The binder covers a patch of loops and short strands on an Aspergillus protein that contains a ricin B lectin domain. This surface mixes small polar side chains and exposed backbone with positively charged arginines and a few hydrophobic residues. Every structure and every effect on binding described here is computed, not measured.

The target sequence: MPIPTDGIYFRLLNYQSRNVLVANKGIGESKLTDFNSDDPHYDNQIFELIPRGDGTFYIQSVYVPSSGTKGRIFSISGAVGISFLNTGADSTRFTFEEGSGYLAGWYRLVTPACNLVLTDKSGYGPWNYTANGEKYDDQYFQFQTNYREVTKSAET

The starting design, a 91-residue minibinder: METALEEDYRYYLNDKELKQLKKAIKKAAKSGKVSKKYQLVKLSSGKYHVKLKIVKDDDGKLAVEIIISKDKKFKPGSAILFAYEISDINL

Folding the sequences together gives this model.
Amino acid sequence: MPIPTDGIYFRLLNYQSRNVLVANKGIGESKLTDFNSDDPHYDNQIFELIPRGDGTFYIQSVYVPSSGTKGRIFSISGAVGISFLNTGADSTRFTFEEGSGYLAGWYRLVTPACNLVLTDKSGYGPWNYTANGEKYDDQYFQFQTNYREVTKSAET
Amino acid sequence: METALEEDYRYYLNDKELKQLKKAIKKAAKSGKVSKKYQLVKLSSGKYHVKLKIVKDDDGKLAVEIIISKDKKFKPGSAILFAYEISDINL
Repeated sequence: MPIPTDGIYFRLLNYQSRNVLVANKGIGESKLTDFNSDDPHYDNQIFELIPRGDGTFYIQSVYVPSSGTKGRIFSISGAVGISFLNTGADSTRFTFEEGSGYLAGWYRLVTPACNLVLTDKSGYGPWNYTANGEKYDDQYFQFQTNYREVTKSAET
Repeated sequence: METALEEDYRYYLNDKELKQLKKAIKKAAKSGKVSKKYQLVKLSSGKYHVKLKIVKDDDGKLAVEIIISKDKKFKPGSAILFAYEISDINL
């Protein structure tokens, strides 16, 4: 799947674990969802790329919290691992590095300013490694765009 | 309407501690200058440990980075990072 840079919504599927990144849990869990989620905010697993003009992107959640006007921005940092922030920083600016061979179409999600890459660490969940270290299959994600349309708010 | 900080921190802090956190943010942001390092926030219950620093976000606006953990040494696997523009906090 090519990088969805034209305002296309996507999920981030991990190659090894088959889990997807979920925004509202911020720490501790990526998981695979079947579109039949019990989570009333299943759009927490849907993201949009926001270009920063310097070749980097924010990975912004399409879920808008009740207290805000925009989705949180995905962050990886050495201080805590992963988070979702309400404003942008070095830890929120990503580039994407495509794999080779069987990993063609799968991407490492890298914060160049922090020298970190996102991983879905076995037995632990979402985490990070140094980006210039050894490359493992649990660092590769696919932009998954074949999902149902997400409703950002419900009318009652 | 509660702000994002209030929504996020209700899972961790009682009302007294949230007021203590807001007071610490206001004090740290008073100079308009970024912090060189995280500063501990004194909280009444001792259940969670919080530290913060004032930063400039990617748009050049004043923001606060806040780390919360049950671990007083803030080991990375035990900690959560939050960040908010100061103008978006109801201080």

The binder meets this surface mainly through its first helix, the loop around its Asp58, and the stretch from its Pro76 into its third strand. Each round applies several swaps together to the running best, which at first is the starting design.

## Round 1: E2L, A4D, L81Q

Binder Glu2 grazes target Ser67, to which Ala4, in the first helix, hydrogen-bonds through its backbone. In the third strand, Leu81 rests on target Val80 and Leu85, its backbone bonding to Ser83. Once the swaps are made, the predicted interaction is undermined, and the starting design stays.

Asp4 bonds to target Ser67, Gly68 and Asn86. Gln81 keeps target Val80 and bonds to Ser77, but gives up Leu85 and Ser83. These mixed changes do not single out a cause.

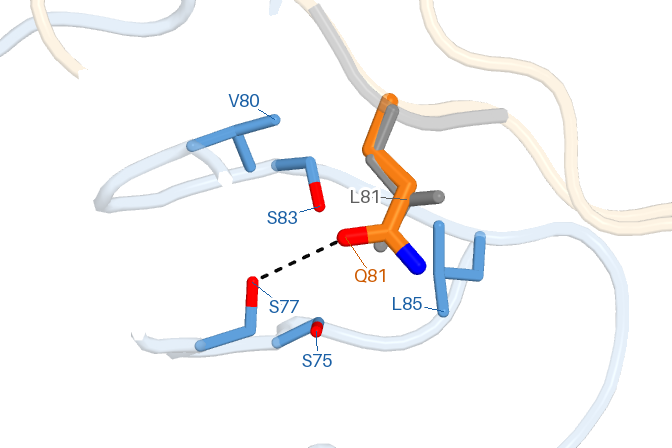
L81Q near target Ser77, Val80 and Leu85, with the old side chain gray, the new one orange and target residues blue. In every panel, a dashed line is a polar contact in that particular model; the text goes by what most predictions agree on, which may be fewer bonds.

## Round 2: A4S, P76N, Y84K

Binder Ala4 bonds to target Ser67, the loop residue Pro76 lies against target Trp127, and Tyr84 in the third strand leans on target Asn86. The computed effect on binding, judged against the running best, is a large reduction.

The variant cannot be placed reliably on the target. Trading two rings for flexible polar side chains may cost packing.

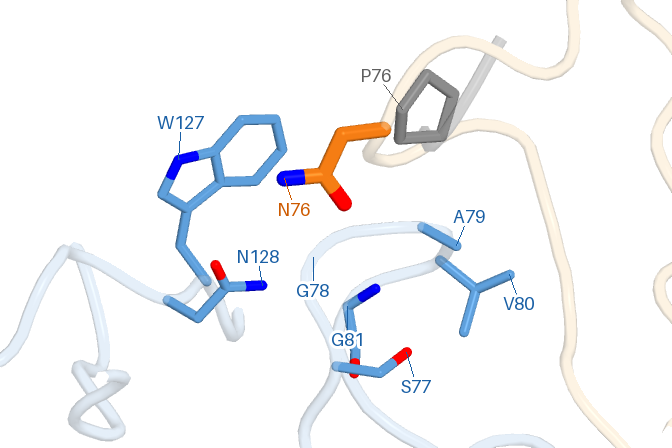
P76N beside target Val80, Trp127 and Asn128.

## Round 3: A4D, D57N, P76K

Binder Ala4 offers target Ser67 only a backbone bond, and Pro76 touches only target Trp127. Asp57, in the first strand, touches and hydrogen-bonds to target Thr87. Compared with the running best, these swaps produce tighter predicted binding, and all three are carried forward.

Asp4 forms a salt bridge with target Arg72 and bonds to Ser67, Asn86 and the Gly68 backbone. Lys76 stretches across target Gly78, Ala79, Val80 and Trp127 and bonds to Asn128, which suits its long carbon chain and polar tip. Asn57 keeps the old contacts, while binder Leu81 loses its bond to target Ser83. Asp4 and Lys76 are plausible contributors, though neither is tested alone.

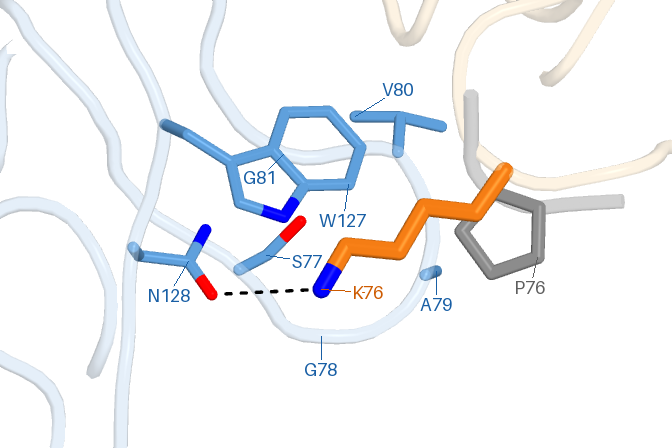
P76K among target Gly78, Val80, Trp127 and Asn128.

## Round 4: D4E, K53R, L81D, E85A

Binder Asp4 engages target Ser67, Gly68, Arg72 and Asn86, and Leu81 covers target Val80 and Leu85. Among the binder's other strand residues, Lys53 has no lasting contact and Glu85 brushes target Thr87. The variant behaves as a severely compromised binder in the prediction and is dropped.

Glu4 keeps target Arg72 and Asn86 but no longer bonds to Ser67 or Gly68. Asp81 bonds to target Ser83 and leaves Leu85, and the Ala85 backbone bonds to target Asn86. Glutamate may be too long at position 4, and a charge beside hydrophobic target Val80 is probably costly.

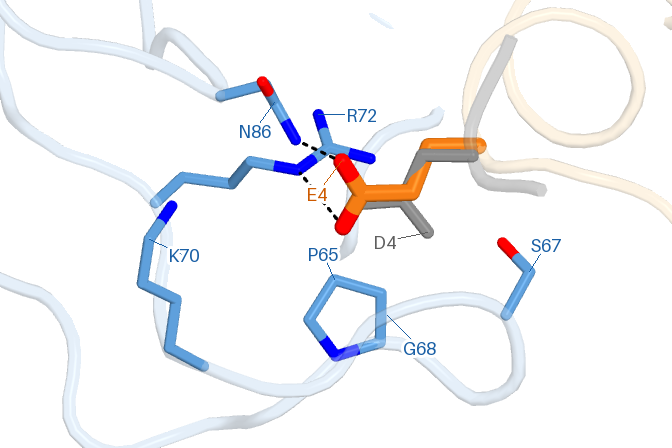
D4E with target Ser67, Gly68, Arg72 and Asn86.

## Round 5: E7H, A63Y, K76I, L81V

Glu7, in the binder's first helix, bonds to target Ser66 and Ser67, while Ala63 in its second strand skims target Thr87. Lys76 and Leu81 share target Val80. Modelled engagement of the target wanes sharply, so the running best stands.

No dependable arrangement emerges. Histidine may not reproduce the serine bonds, and isoleucine lacks a polar tip for target Asn128.

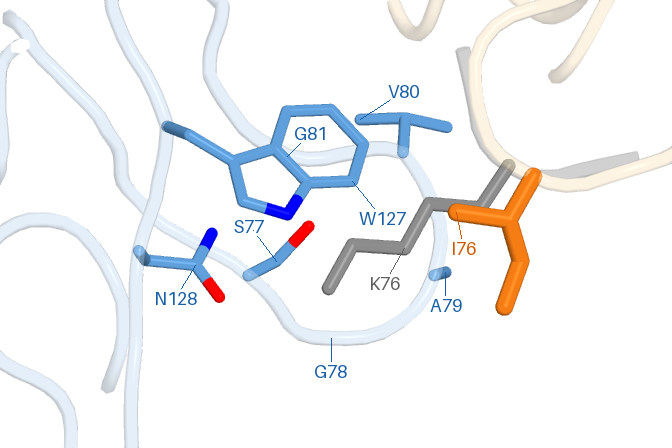
K76I, overlaid on the earlier design's pose, near target Trp127 and Asn128.

## Round 6: H49F, L52F, L81Q

His49 and Leu52, in the binder's first strand, make no lasting target contact; Leu81 sits on target Val80 and Leu85. The modelling suggests that these swaps scarcely affect recognition of the target, and they are not kept.

Neither phenylalanine settles on the target. Gln81 retains both hydrophobic neighbours and bonds to target Ser77, so its carbon chain seems able to stand in for leucine.

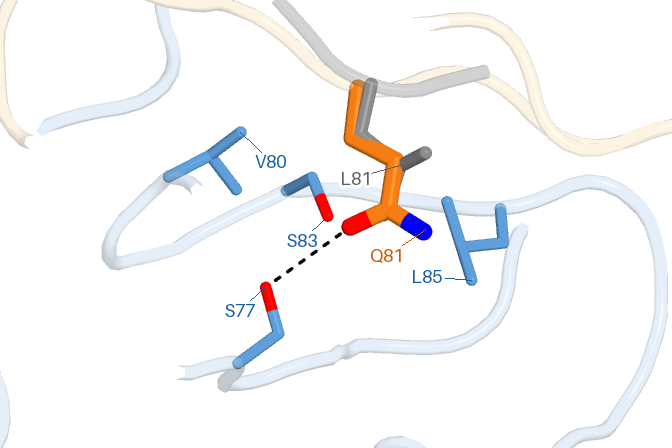
L81Q beside target Ser77, Val80, Ser83 and Leu85.

## Round 7: S31T, I80T, L81Q

Binder Ser31 lies in a loop with no steady partner. In the third strand, Ile80 grazes target Ile27 and Val80, and Leu81 covers target Val80 and Leu85. Once the swaps are made, the predicted interaction is roughly preserved, and the running best is unchanged.

Thr31 stays free, Thr80 only skims target Val80, and Gln81 again adds a bond to target Ser77. An extra hydrogen bond may bring little when both partners must give up water to form it.

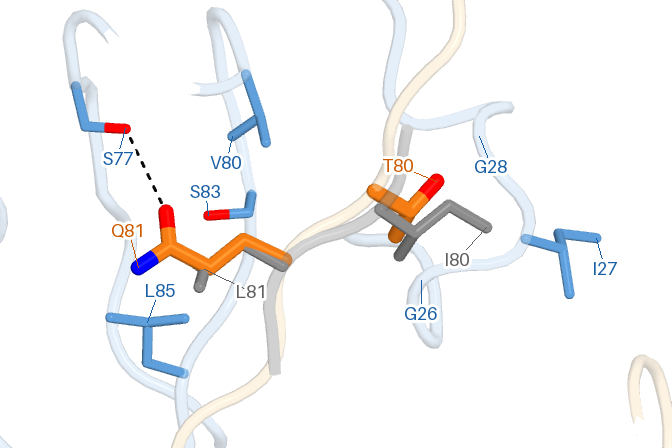
L81Q and I80T near target Ile27, Ser77, Val80 and Leu85.

## Round 8: E7N, N57Q, D59G, A79K

Binder Glu7 bonds to target Ser66 and Ser67, and Asn57 to target Thr87. In the binder's loops, Asp59 pairs with target Arg52 and Ala79 touches target Val80. The predicted effect on binding is a steep reduction, and the swaps are discarded.

The complex is too uncertain to read. Glycine cannot keep the salt bridge and asparagine may fall short of the serines, but any of the swaps could contribute.

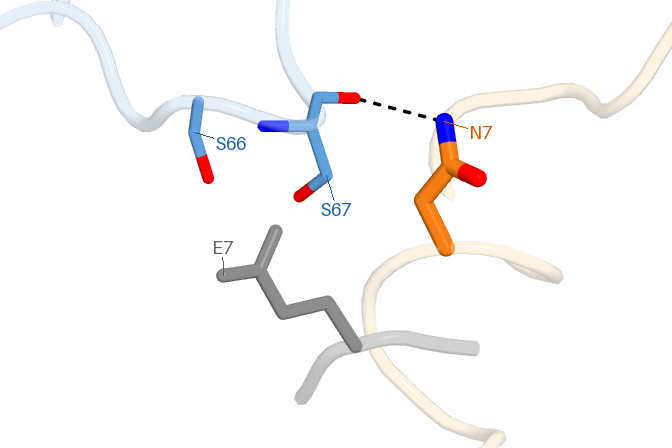
E7N with target Ser66 and Ser67.

## Round 9: D8Y, D58F, K76L, L81K

Binder Asp58 nestles against target Tyr58, Gly88, Ala89 and Arg93, hydrogen-bonding to the first three and forming a salt bridge with the last. Asp8, in the first helix, pairs with target Arg72, while Lys76 and Leu81 touch target Val80. Compared with the running best, the swaps produce far looser predicted binding and are rejected.

No trustworthy placement results. Removing the acidic partners of both arginines is a likely part of the reason.

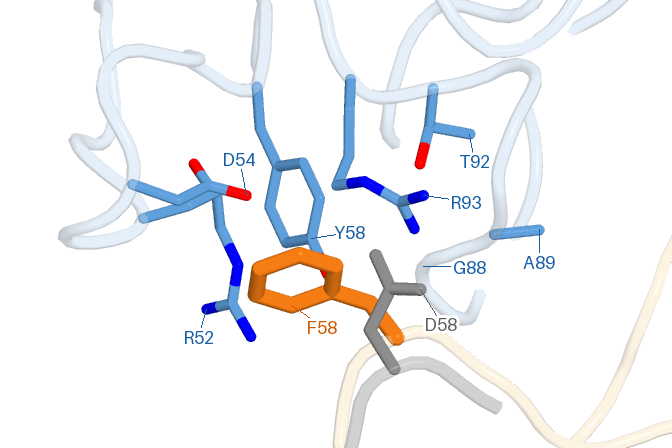
D58F, overlaid on the earlier design's pose, near target Tyr58, Gly88 and Arg93.

## Round 10: D4H, K76F, L81S, A83Q

Binder Asp4 pairs with target Arg72, and Lys76 reaches target Trp127 and Asn128. Leu81 and its strand neighbour Ala83 touch target Leu85, and Ala83 bonds backbone to backbone with target Asn86. The variant is modelled as a badly compromised binder and is set aside.

His4 keeps some hydrogen bonds but loses the salt bridge. Phe76 lies along target residues 78 to 81, without Trp127 or Asn128. Ser81 lets go of target Leu85, and Gln83 trades the backbone pairing for a bond to target Gly88. These losses probably add up.

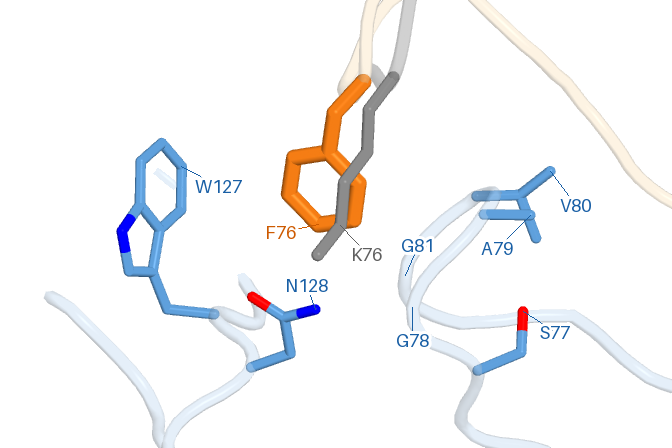
K76F with target Gly78, Val80, Gly81 and Trp127.

## Round 11: E2R, E7D, D58K

Binder Glu2 brushes target Ser67, Glu7 bonds to target Ser66 and Ser67, and Asp58 pairs with target Arg93. Predicted engagement of the target falls steeply, leaving the running best in place.

The variant finds no convincing position. Lys58 would face target Arg93 with a like charge, and the shorter Asp7 may miss the serines.

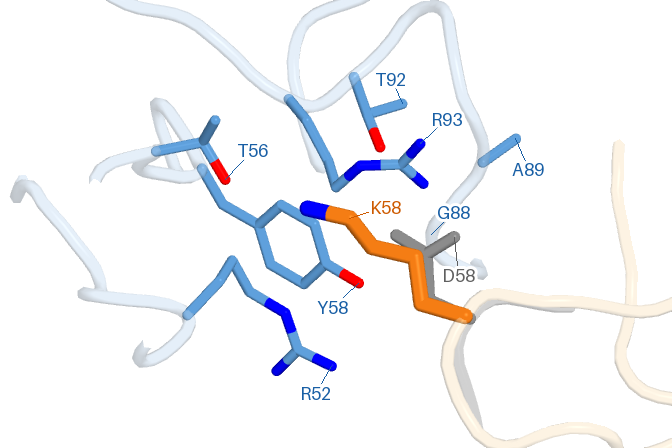
D58K, overlaid on the earlier design's pose, near target Arg52, Tyr58 and Arg93.

## Round 12: E7Y, D58H, K76P, L81V

Binder Glu7 holds target Ser66 and Ser67, Asp58 target Arg93, Lys76 target Asn128, and Leu81 target Val80 and Leu85. The modelling suggests that the swaps greatly hinder recognition of the target, and none is kept.

No contacts can be assigned with confidence. Proline at 76 is compatible with the starting complex, so suspicion falls more on the other swaps, especially the loss of both acids.

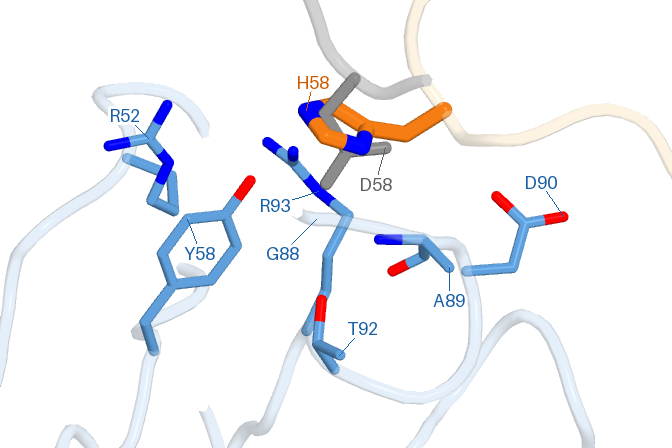
D58H among target Tyr58, Gly88, Ala89 and Arg93.

## Round 13: E2N, D4L, D58E, K76L

Binder Glu2 is peripheral, near target Ser67. Asp4 pairs with target Arg72, Asp58 bonds to target Tyr58, Gly88, Ala89 and Arg93, and Lys76 bonds to target Asn128. Once the swaps are made, the computed interaction is heavily undermined, and the running best holds.

Leu4 and Leu76 still touch the target but make no polar bonds. Glu58 keeps its salt bridge yet loses the bonds to target Tyr58 and Ala89, and binder Asp59 parts from target Arg52. New bonds from binder Glu7 and Asp8 apparently cannot compensate.

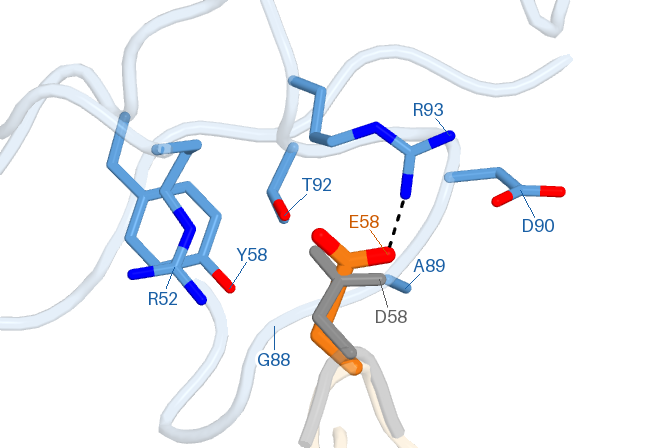
D58E with target Arg52, Tyr58, Ala89 and Arg93.

## Round 14: K37E, L52F, I80T, L81Q

Binder Lys37, in a loop, and Leu52 have no steady target partner. Ile80 skims target Ile27 and Val80, and Leu81 rests on target Val80 and Leu85. Predicted engagement of the target intensifies, and this variant becomes the running best.

Gln81 keeps the packing and bonds to target Ser77, Thr80 grazes target Gly28, Glu29 and Val80, and binder Tyr12 gains a bond to the backbone of target Ile27. Glu37 and Phe52 make no lasting contact. Every swap except K37E also appears in the neutral rounds 6 or 7, so the gain may come from that charge reversal or from the combination. The contacts do not settle it.

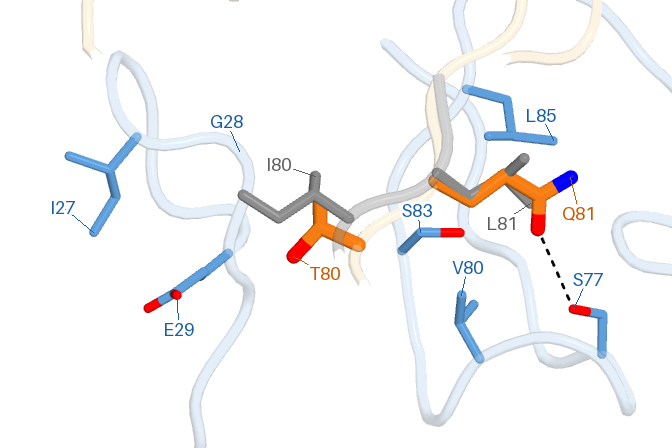
L81Q and I80T near target Gly28, Glu29, Ser77 and Val80.

## Round 15: Y11L, D58M, Y84E

Tyr11, in a binder loop, lies on target Gly26 and Ile27. Asp58 makes its polar network around target Arg93, and Tyr84 leans on target Asn86. The computed effect on binding, judged against the new running best, is a large reduction, and the swaps are dropped.

Leu11 loses steady contact, and Met58 touches target Tyr58 and Arg93 without polar bonds. Glu84 bonds to target Asn86, but binder Asp4, Glu7 and Tyr12 lose hydrogen bonding, which suggests that the damage spreads beyond the swapped sites.

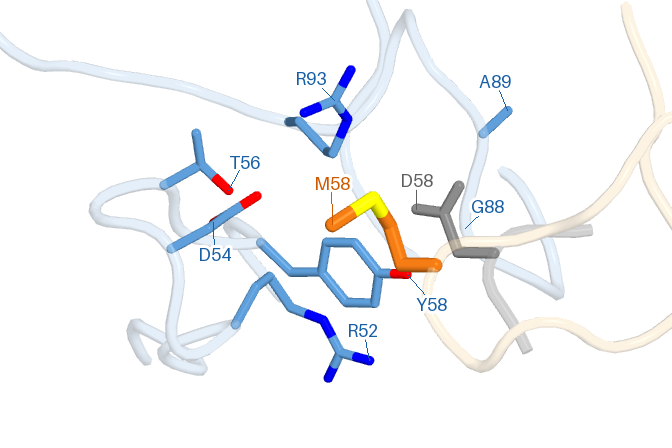
D58M beside target Tyr58, Gly88, Ala89 and Arg93.

## Round 16: D58E, A63L, K76R, A79M

Binder Asp58 pairs with target Arg93, and Lys76 spans target Gly78, Val80, Trp127 and Asn128. Binder Ala63 brushes target Thr87, and binder Ala79 skims target Ala79 and Val80. Compared with the running best, the swaps produce much looser predicted binding and are not adopted.

No reliable complex is obtained. Since every charge is conserved, the likely problem is size, as each new side chain is larger than the old.

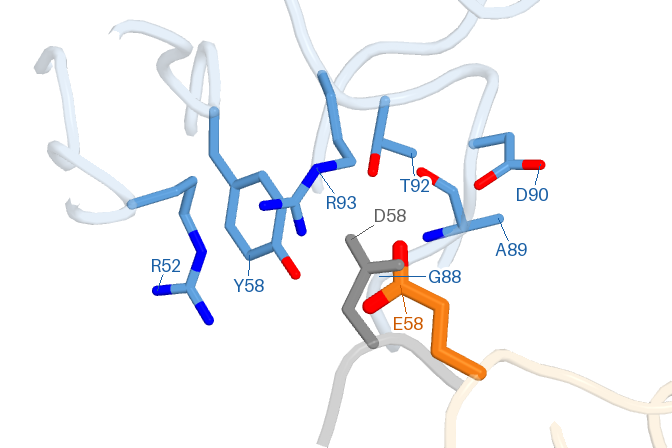
D58E near target Tyr58, Ala89, Asp90 and Arg93.

## What the target wants

The best design overall comes from round 14 and carries A4D, K37E, L52F, D57N, P76K, I80T and L81Q. It is predicted to bind better than the start, with a confidently modelled interface.

Its sequence: METDLEEDYRYYLNDKELKQLKKAIKKAAKSGKVSKEYQLVKLSSGKYHVKFKIVKNDDGKLAVEIIISKDKKFKKGSATQFAYEISDINL

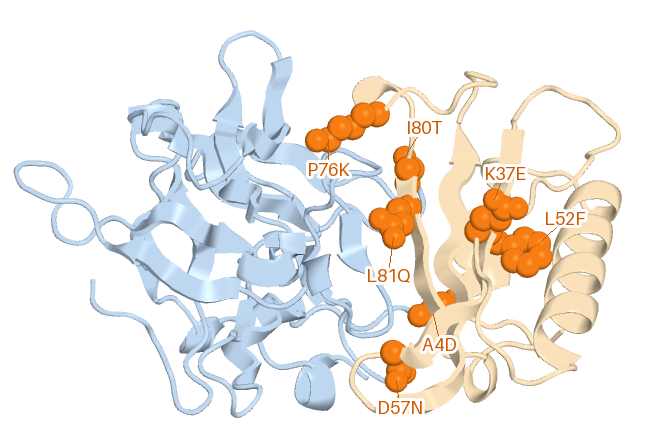
The final complex, with the target pale blue, the binder pale orange and side chains that differ from the start as orange spheres.

Because swaps always come in groups, preferences at single positions are inferences. The predictions favor binder acids facing target arginines: Asp4 and Asp8 at Arg72, Asp58 at Arg93, and Asp59 at Arg52. Length seems to matter too, with short aspartates at 4 and 58 and the longer Glu7 reaching target Ser67.

Around target Val80 and Leu85, they favor side chains that combine a carbon stretch with a polar tip: Lys76, which also meets target Trp127 and Asn128, and Gln81, although leucine there does about as well. Binder Ala83 supplies backbone pairing and Tyr84 packing at target Asn86, Asn57 holds target Thr87, and Tyr11 and Tyr12 cover the edge at target Ile27.

The predictions disfavor variants that replace binder Asp4, Glu7, Asp58 or Lys76, even with the same charge, as well as those that put a charge at 81 or enlarge the alanines at 63, 79 and 83.